Mutating a minibinder against a GNAT family N-acetyltransferase

The target is a GNAT family N-acetyltransferase from Siphonobacter.

Target sequence: MLPVFLIQTIPAQETYSLRHQVLWPDRPLASVKLTDDEQGLHYGAFYEGQLIGVISVFAETSDRFRFRKFAVDASWQGRGVGSALLMEVIAQVRTKKARILWCDARLTARSFYERFGMQMEGEVFYKSEVAYAKYRLEMTSL

Starting binder: MSKKIPVIIILKDDEQKLSREQLKELSKKVKELVEYYLERGLDLKELRKDLEKIVRSFYPGGFVIRIKQ

In silico complex, binder last:
Amino acid sequence: MLPVFLIQTIPAQETYSLRHQVLWPDRPLASVKLTDDEQGLHYGAFYEGQLIGVISVFAETSDRFRFRKFAVDASWQGRGVGSALLMEVIAQVRTKKARILWCDARLTARSFYERFGMQMEGEVFYKSEVAYAKYRLEMTSL
Amino acid sequence: MSKKIPVIIILKDDEQKLSREQLKELSKKVKELVEYYLERGLDLKELRKDLEKIVRSFYPGGFVIRIKQ
């Protein structure tokens, strides 16, 4: 199989279905919306026109960025979609002179984030009995 | 050339977005080109050049093409 993935920004509303399906399928659809979605930069990954992955990026300060709601369709996990999305987020925030990129993510994703130089920070915490940790990338100035 | 090499195309211009139908059409043309190269054992460097031409025909903004092994 030879996948072709296309990545571009999308409106926040287009992320809701995949956020719900992948991250919190047992919660109401409305619960996946973020109050700051209108200020975010949202990416979609597409396979043959179908949305198969999403990630949302938010500026906290001029050089501190956070991403949230990073979700890849279950049948596409482990096939490079998540890597492509995160690499693009890192590239994007670097053009904005980011010094810090961080997220809260499921503990089971630790090895994935570590491959991008994101280090687990602080204590494990729980959301609806799901283990989470903070992951942080400190970007070197060049 | 590996059959599992993903091709990733990043459309960088936030002000110039393709519709779902345009994304589907571009994906189809890229897939056809990649299959053409694989079937004939052709050079990946030439594939990249041809991919750039196809993407440019759909998209006036900046883009990045990644071919991973």

All structures and binding effects here are computed predictions, not measurements.

The first mutant puts proline in place of the binder's Ile9, glutamate in place of Lys12, phenylalanine in place of Leu26 and lysine in place of Ser27. Ile9 makes backbone hydrogen bonds with target Phe5 and Ile7, Lys12 forms a salt bridge with target Glu88, and Leu26 rests on target Leu6, which Ser27 grazes. By the model's reckoning, this is a far weaker binder than the starting design, which remains the baseline for comparison. No reliable binding arrangement emerges. Proline lacks the amide hydrogen needed for strand pairing, and glutamate would face a like charge, so either may contribute.

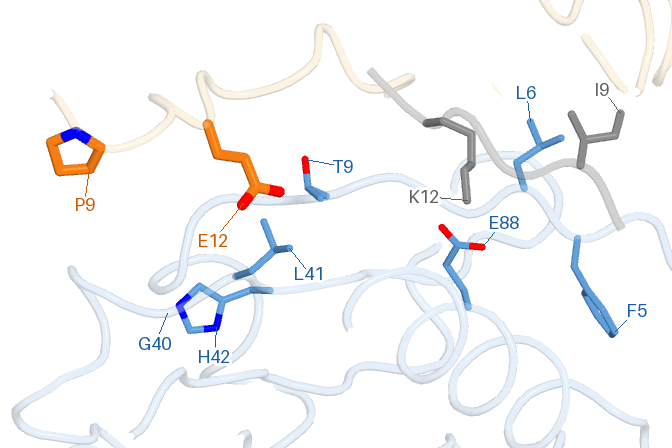
Glu12 and Pro9 overlaid on the earlier pose near target Phe5, Leu6 and Glu88, with old side chains gray, new ones orange and target residues blue. Only one of the repeated predictions is pictured each time, with dashes for its possible hydrogen bonds; some don't hold up in repeat predictions, and the text doesn't count them.

Next come alanine in place of Lys24, which lies against target Glu48, and tyrosine in place of Leu26, which lies against target Leu6. Predicted binding underperforms the baseline. Ala24 hardly reaches the target and Tyr26 makes no lasting contact, so the binder's helix probably loses support at both sites.

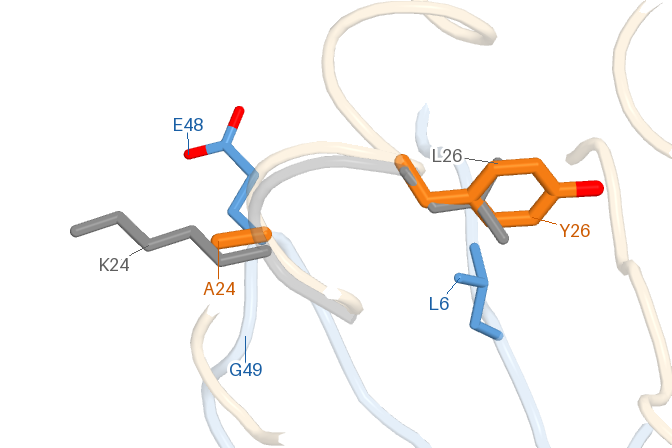
Ala24 and Tyr26 with target Leu6, Glu48 and Gly49.

Histidine in place of Lys12, the partner of target Glu88, accompanies phenylalanine in place of Leu23, which nestles among target Leu6, Gln8 and Phe46. Binding-wise, the mutant is predicted to be severely impaired. The model cannot place it with confidence. Mostly neutral histidine is a poor salt-bridge partner, and phenylalanine may crowd the leucine's site.

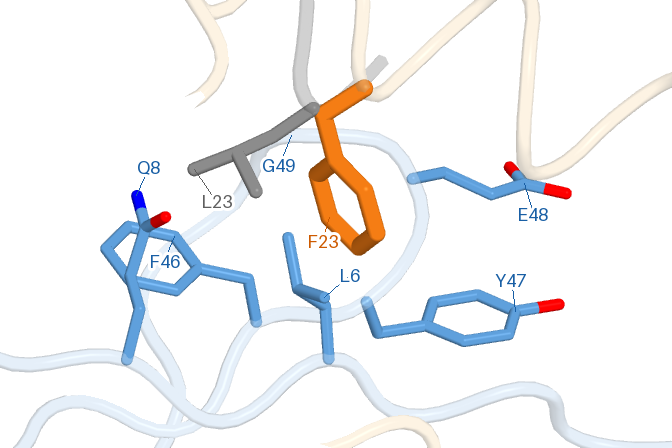
Phe23 with target Leu6, Gln8 and Phe46.

Now take valine in place of Ile10, which touches target Ile7 and Glu88, and threonine in place of Asp14, which hydrogen-bonds to target Thr9. Relative to the baseline, this mutant is predicted to bind better, and both mutations are carried forward. Val10 keeps the same partners, while Thr14 touches target Thr9 without the hydrogen bond. These contacts do not explain the gain.

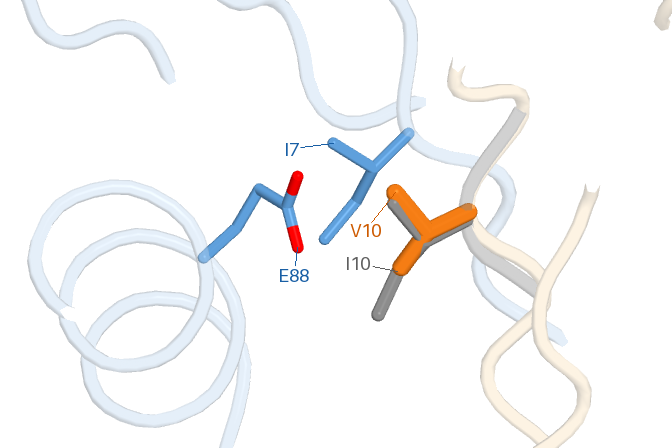
Val10 with target Ile7 and Glu88.

Another mutant has valine in place of Ile5, threonine in place of Ile8, glycine in place of Ser27 and phenylalanine in place of Arg66. Ile5 and Ser27 only brush the target, while Ile8 contacts target Ala84 and Arg66 now contacts target Met87. The result is predicted to grip far less firmly than the baseline. Val5 meets target Pro3 and Thr8 meets target Phe5, while Gly27 and Phe66 have no stable partners. Binder Leu11 and Thr14 also lose packing, which suggests a shifted strand.

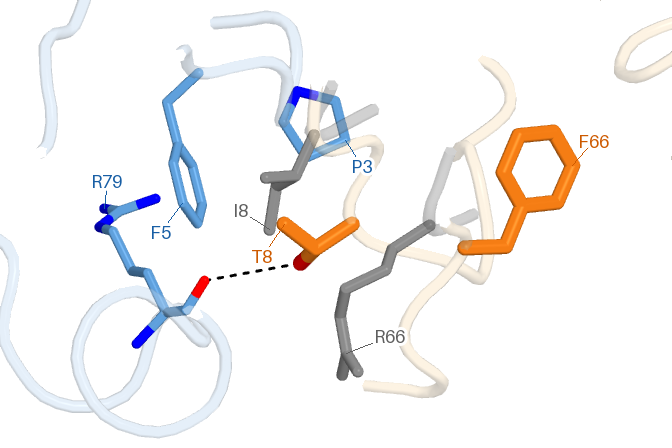
Thr8 and Phe66 with target Pro3, Phe5 and Arg79, the old binder overlaid on the new pose.

Valine in place of Ile8, the neighbor of target Ala84, is paired with lysine in place of Glu32, which has no regular target contact. The model rates this about as good a binder as the baseline, and neither mutation is kept. Val8 touches target Phe5, Ile7 and Ala84, and Lys32 stays clear. A smaller branched hydrophobic residue seems sufficient at position 8.

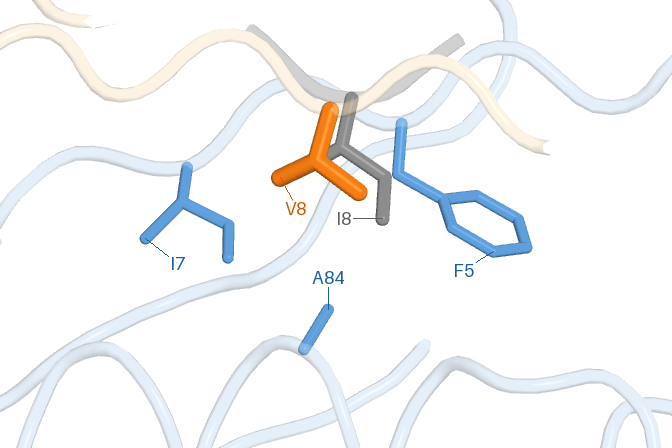
Val8 with target Phe5, Ile7 and Ala84.

Consider valine in place of Ile5, which skims target Leu2, with proline in place of Thr14, which leans on target Thr9. Computed binding falls far short of the baseline. Val5 behaves like isoleucine, but Pro14 loses its partner, and the salt bridge from binder Lys12 to target Glu88 disappears. Proline may distort the loop that follows the strand.

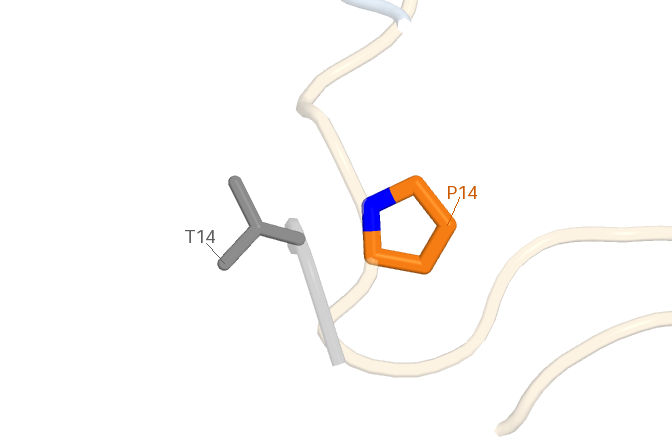
Pro14, with the old binder overlaid on the new pose and no target residue near enough to draw.

The next mutant has glutamine in place of Thr14, serine in place of Leu23, methionine in place of Lys24 and tryptophan in place of Leu26. The old residues contact, respectively, target Thr9, the Leu6/Gln8/Phe46 patch, Glu48 and Leu6. Predicted binding is badly impaired. Gln14 reaches target Thr9 and Leu41, and Trp26 still meets target Leu6, but Ser23 and Met24 make only glancing contact. Small, polar serine probably leaves its largely hydrophobic site underfilled.

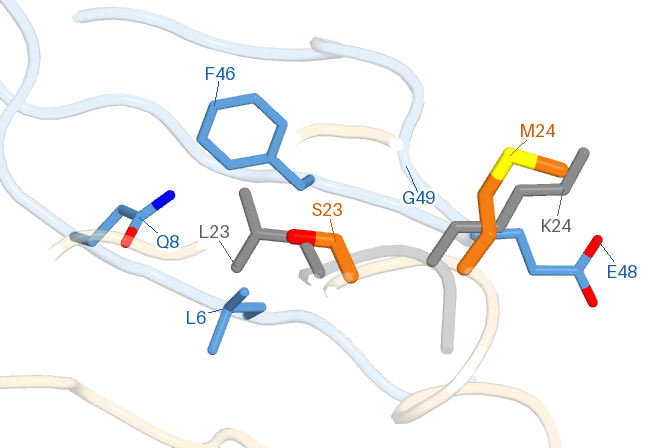
Ser23 and Met24 with target Leu6, Gln8, Phe46 and Glu48.

Valine in place of Ile5, at the fringe of target Leu2, is now combined only with phenylalanine in place of Arg66, which touches target Met87. This mutant is expected to bind much worse than the baseline. Val5 remains marginal and Phe66 disengages. Binder Ile67 takes up contact with target Ser83, Ala84 and Met87, while binder Lys12 loses target Glu88. Phenylalanine may rearrange this edge of the interface.

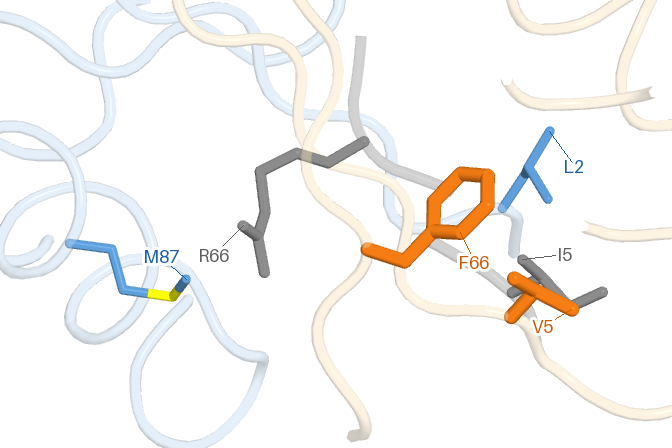
Phe66 and Val5 with target Leu2 and Met87.

Here we have tyrosine in place of Leu11, proline in place of Lys12, glutamate in place of Lys17 and proline in place of Leu23. Leu11 pairs with the backbone of target Ile7, and the others contact target Glu88, Thr9 and the Phe46 patch, respectively. The modelled grip is far looser than the baseline's. No dependable pose is found, plausibly because prolines disturb both the end of the strand and the helix.

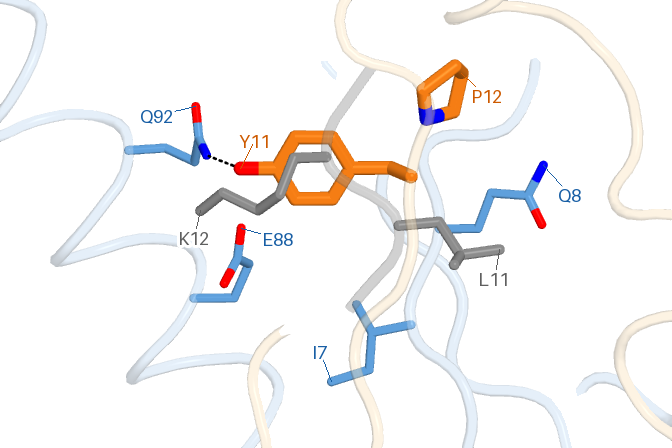
Tyr11 and Pro12 with target Ile7, Gln8 and Glu88.

Phenylalanine in place of Val7 joins aspartate in place of Arg20, glutamate in place of Leu26 and tyrosine in place of Ser27. Val7 pairs with the backbone of target Pro3 and Phe5, Arg20 forms a salt bridge with target Glu14, and Leu26 and Ser27 sit by target Leu6. In the model, this is a much weaker binder than the baseline. Its position on the target is uncertain. Charge beside target Leu6, or ring bulk at positions 7 and 27, could be responsible.

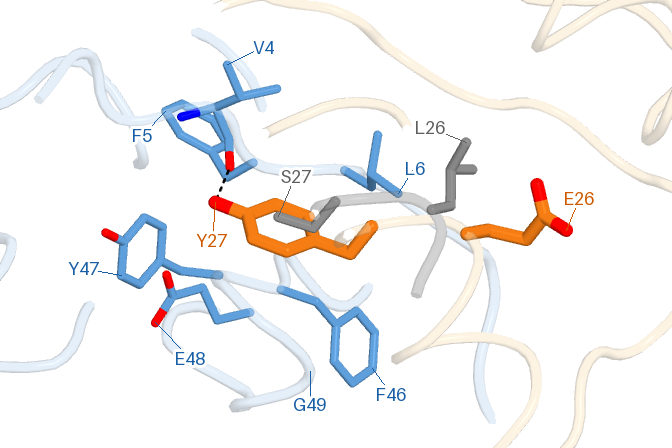
Tyr27 and Glu26 with target Val4, Leu6 and Glu48.

Now take valine in place of Ile5, arginine in place of Pro6, arginine in place of Lys17 and glutamine in place of Lys31. Ile5 grazes target Leu2, Pro6 and Lys17 touch target Pro3 and Thr9, and Lys31 forms a salt bridge with target Glu48. Predicted binding outperforms the baseline, and all four mutations are carried forward. Arg17 lies along target Gln8 through Pro11, hydrogen-bonding to both the backbone and side chain of target Thr9. Arg6 bonds to the backbone of target Arg79, while Gln31 bonds to target Glu48 and touches target Met1 and Val4. Arginine's reach and multiple hydrogen-bond donors may help, though no mutation is isolated. Val5 stays peripheral, so the accompanying mutations are the likelier culprits in the earlier mutants containing it.

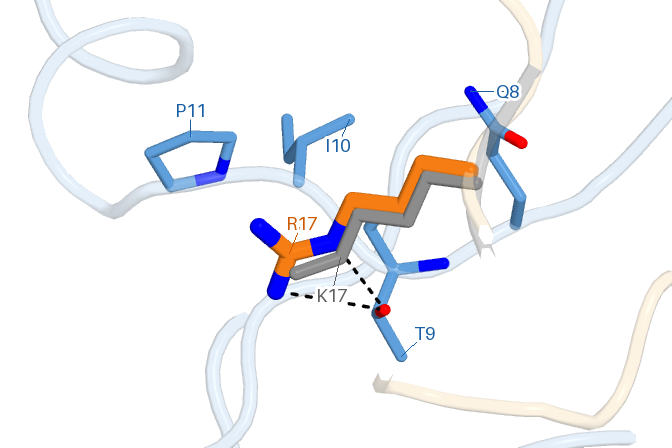
Arg17 with target Gln8, Thr9, Ile10 and Pro11.

Arginine in place of Lys28, which does not engage the target, comes with lysine in place of Leu38, which touches target Met1. Predicted binding is essentially unchanged, and the baseline stands. Arg28 stays free and Lys38 only grazes target Met1, suggesting that packing at this tip matters little.

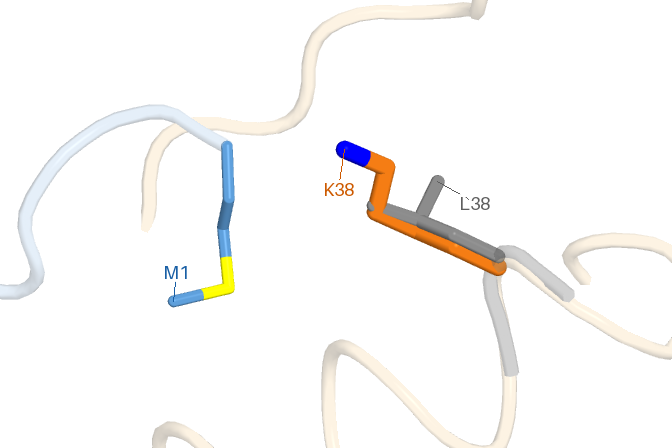
Lys38 with target Met1.

The following mutant has glutamine in place of Arg6, leucine in place of Gln16, lysine in place of Gln31 and serine in place of Asp43. Arg6 and Gln31 hydrogen-bond to target Arg79 and Glu48, and the other two lack steady contacts. The mutant is predicted to bind about as well as the baseline, and is not kept. Gln6 preserves the bond to the target backbone, Lys31 restores its salt bridge, Leu16 brushes target Gln8 and Ser43 stays clear. Positions 6 and 31 apparently accept either long donor.

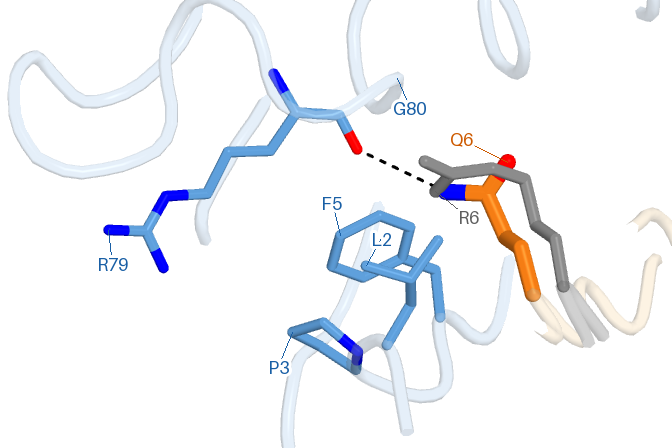
Gln6 with target Leu2, Pro3 and Arg79.

Aspartate in place of Arg20, which contacts target Glu14 and Phe46, is paired with leucine in place of Val30, which covers target Val4. The mutant is expected to hold on about as firmly as the baseline, which stays. Leu30 keeps its partner, while Asp20 gives up the salt bridge. That bridge looks dispensable, unless Leu30 and new contacts from binder Gln31 compensate.

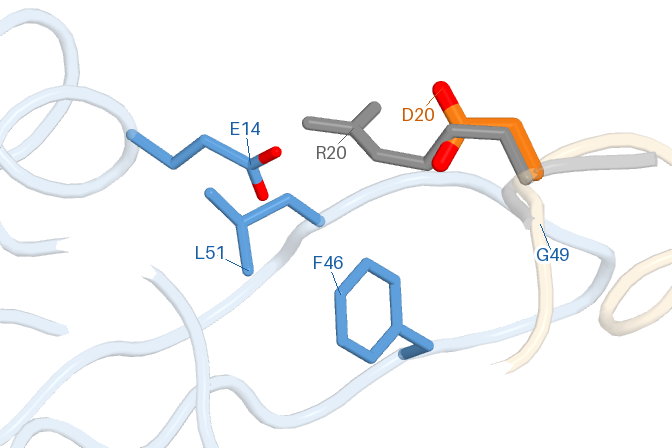
Asp20 with target Glu14, Phe46 and Gly49.

Next are threonine in place of Val5, barely within reach of target Leu2, and tyrosine in place of Lys28, which has no partner. The model judges this a binder on a par with the baseline, and it is set aside. Thr5 remains peripheral and Tyr28 meets target Glu48, while binder Arg6 loses its bond to target Arg79. The gains and losses may cancel.

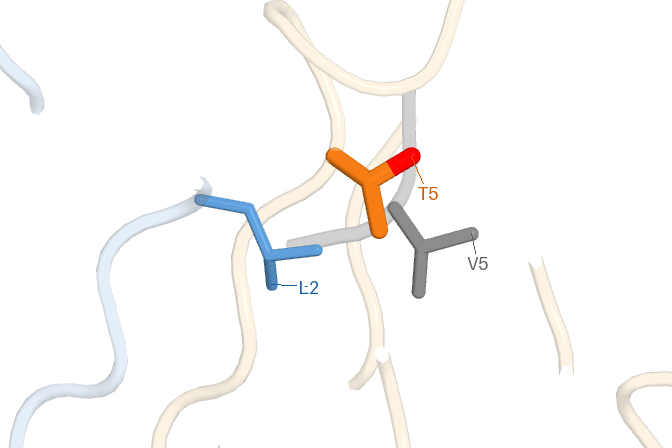
Thr5 with target Leu2.

Tyrosine in place of Ile9, whose side chain rests on target Leu6, accompanies methionine in place of Gln31, the donor to target Glu48. Predicted binding lags far behind the baseline. Tyr9 keeps the strand pairing and touches target Val4 and Leu6, but binder Leu26 loses target Leu6. Met31 cannot donate a side-chain hydrogen bond, and binder Ser27 also loses its bond to target Glu48. The ring may wedge the helix away, with the missing donor adding to the cost.

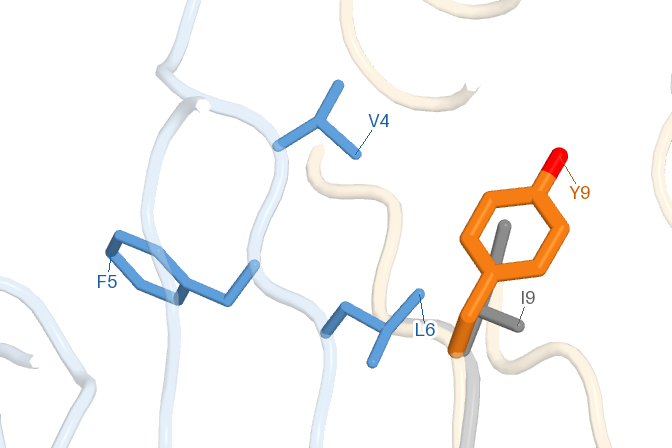
Tyr9 with target Val4, Phe5 and Leu6.

Isoleucine in place of Val5, which skims target Leu2, comes with methionine in place of Leu38, which touches target Met1. Computed binding is about unchanged, and neither is kept. Ile5 still only skims the target and Met38 loses contact, so both positions again appear tolerant.

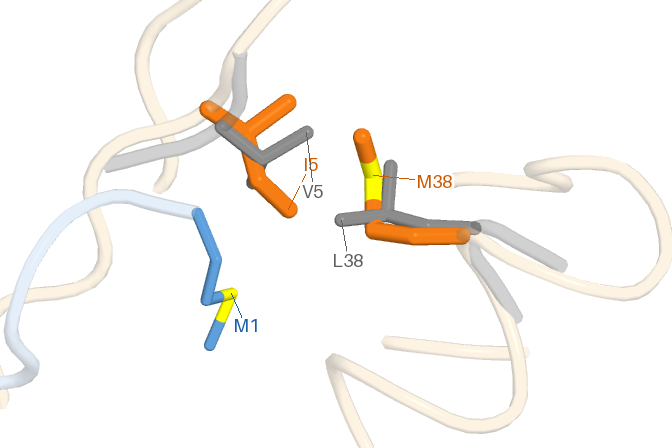
Ile5 and Met38 with target Met1.

Consider glutamate in place of Arg17, which spans target Gln8 through Pro11, with alanine in place of Leu23, which fills the patch at target Leu6 and Phe46. Relative to the baseline, this mutant is predicted to bind worse. Glu17 loses the hydrogen bonds to target Thr9 and brings a like charge near target Glu14, while Ala23 scarcely reaches target Leu6. Both repulsion and lost packing are plausible causes.

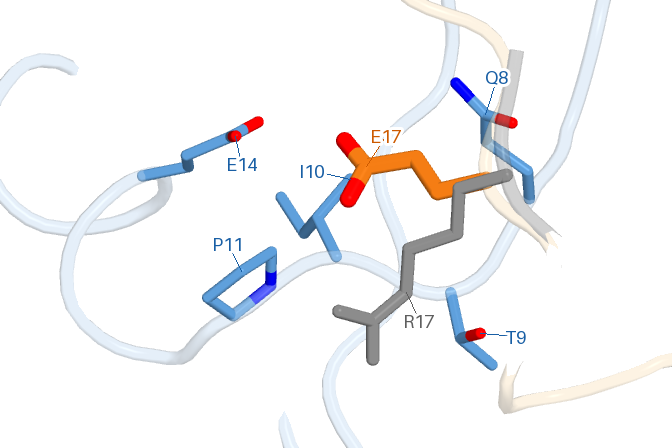
Glu17 with target Gln8, Thr9, Ile10 and Glu14.

The best design is therefore the standing baseline, with Val5, Arg6, Val10, Thr14, Arg17 and Gln31. It is predicted to bind better than the start, through a confidently modelled interface.

Final binder: MSKKVRVIIVLKDTEQRLSREQLKELSKKVQELVEYYLERGLDLKELRKDLEKIVRSFYPGGFVIRIKQ

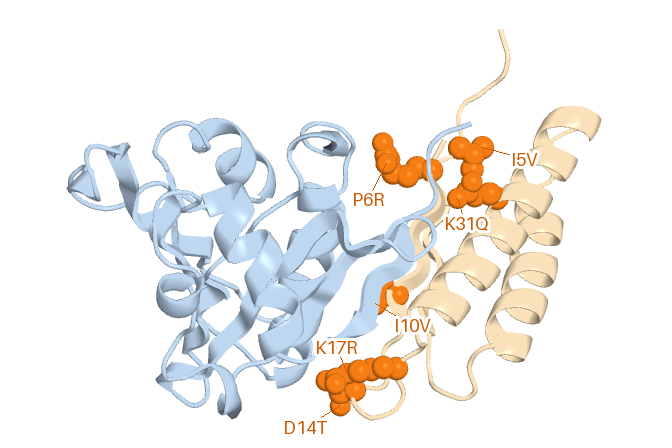
The final complex, with the target pale blue, the binder pale orange and the mutated side chains as orange spheres.

The predictions favor a binder strand, residues 7 to 11, paired with the backbone of target Phe5 and Ile7 and carrying compact hydrophobic side chains. Ile9, Leu23 and Leu26 should cover target Leu6, with Leu23 also reaching target Phe46. Around this core, they favor Lys12 facing target Glu88, Arg17 along target Thr9, and long hydrogen-bond donors at positions 6 and 31. Positions 5, 20, 28 and 38 appear more forgiving.

The predictions disfavor proline at positions 9, 12, 14 and 23, aromatic rings at 9, 23, 26 and 66, small residues at 23, and glutamate at 12 or 17, near the target's own acids. Each of these was tried alongside other mutations, so its individual cost remains an inference.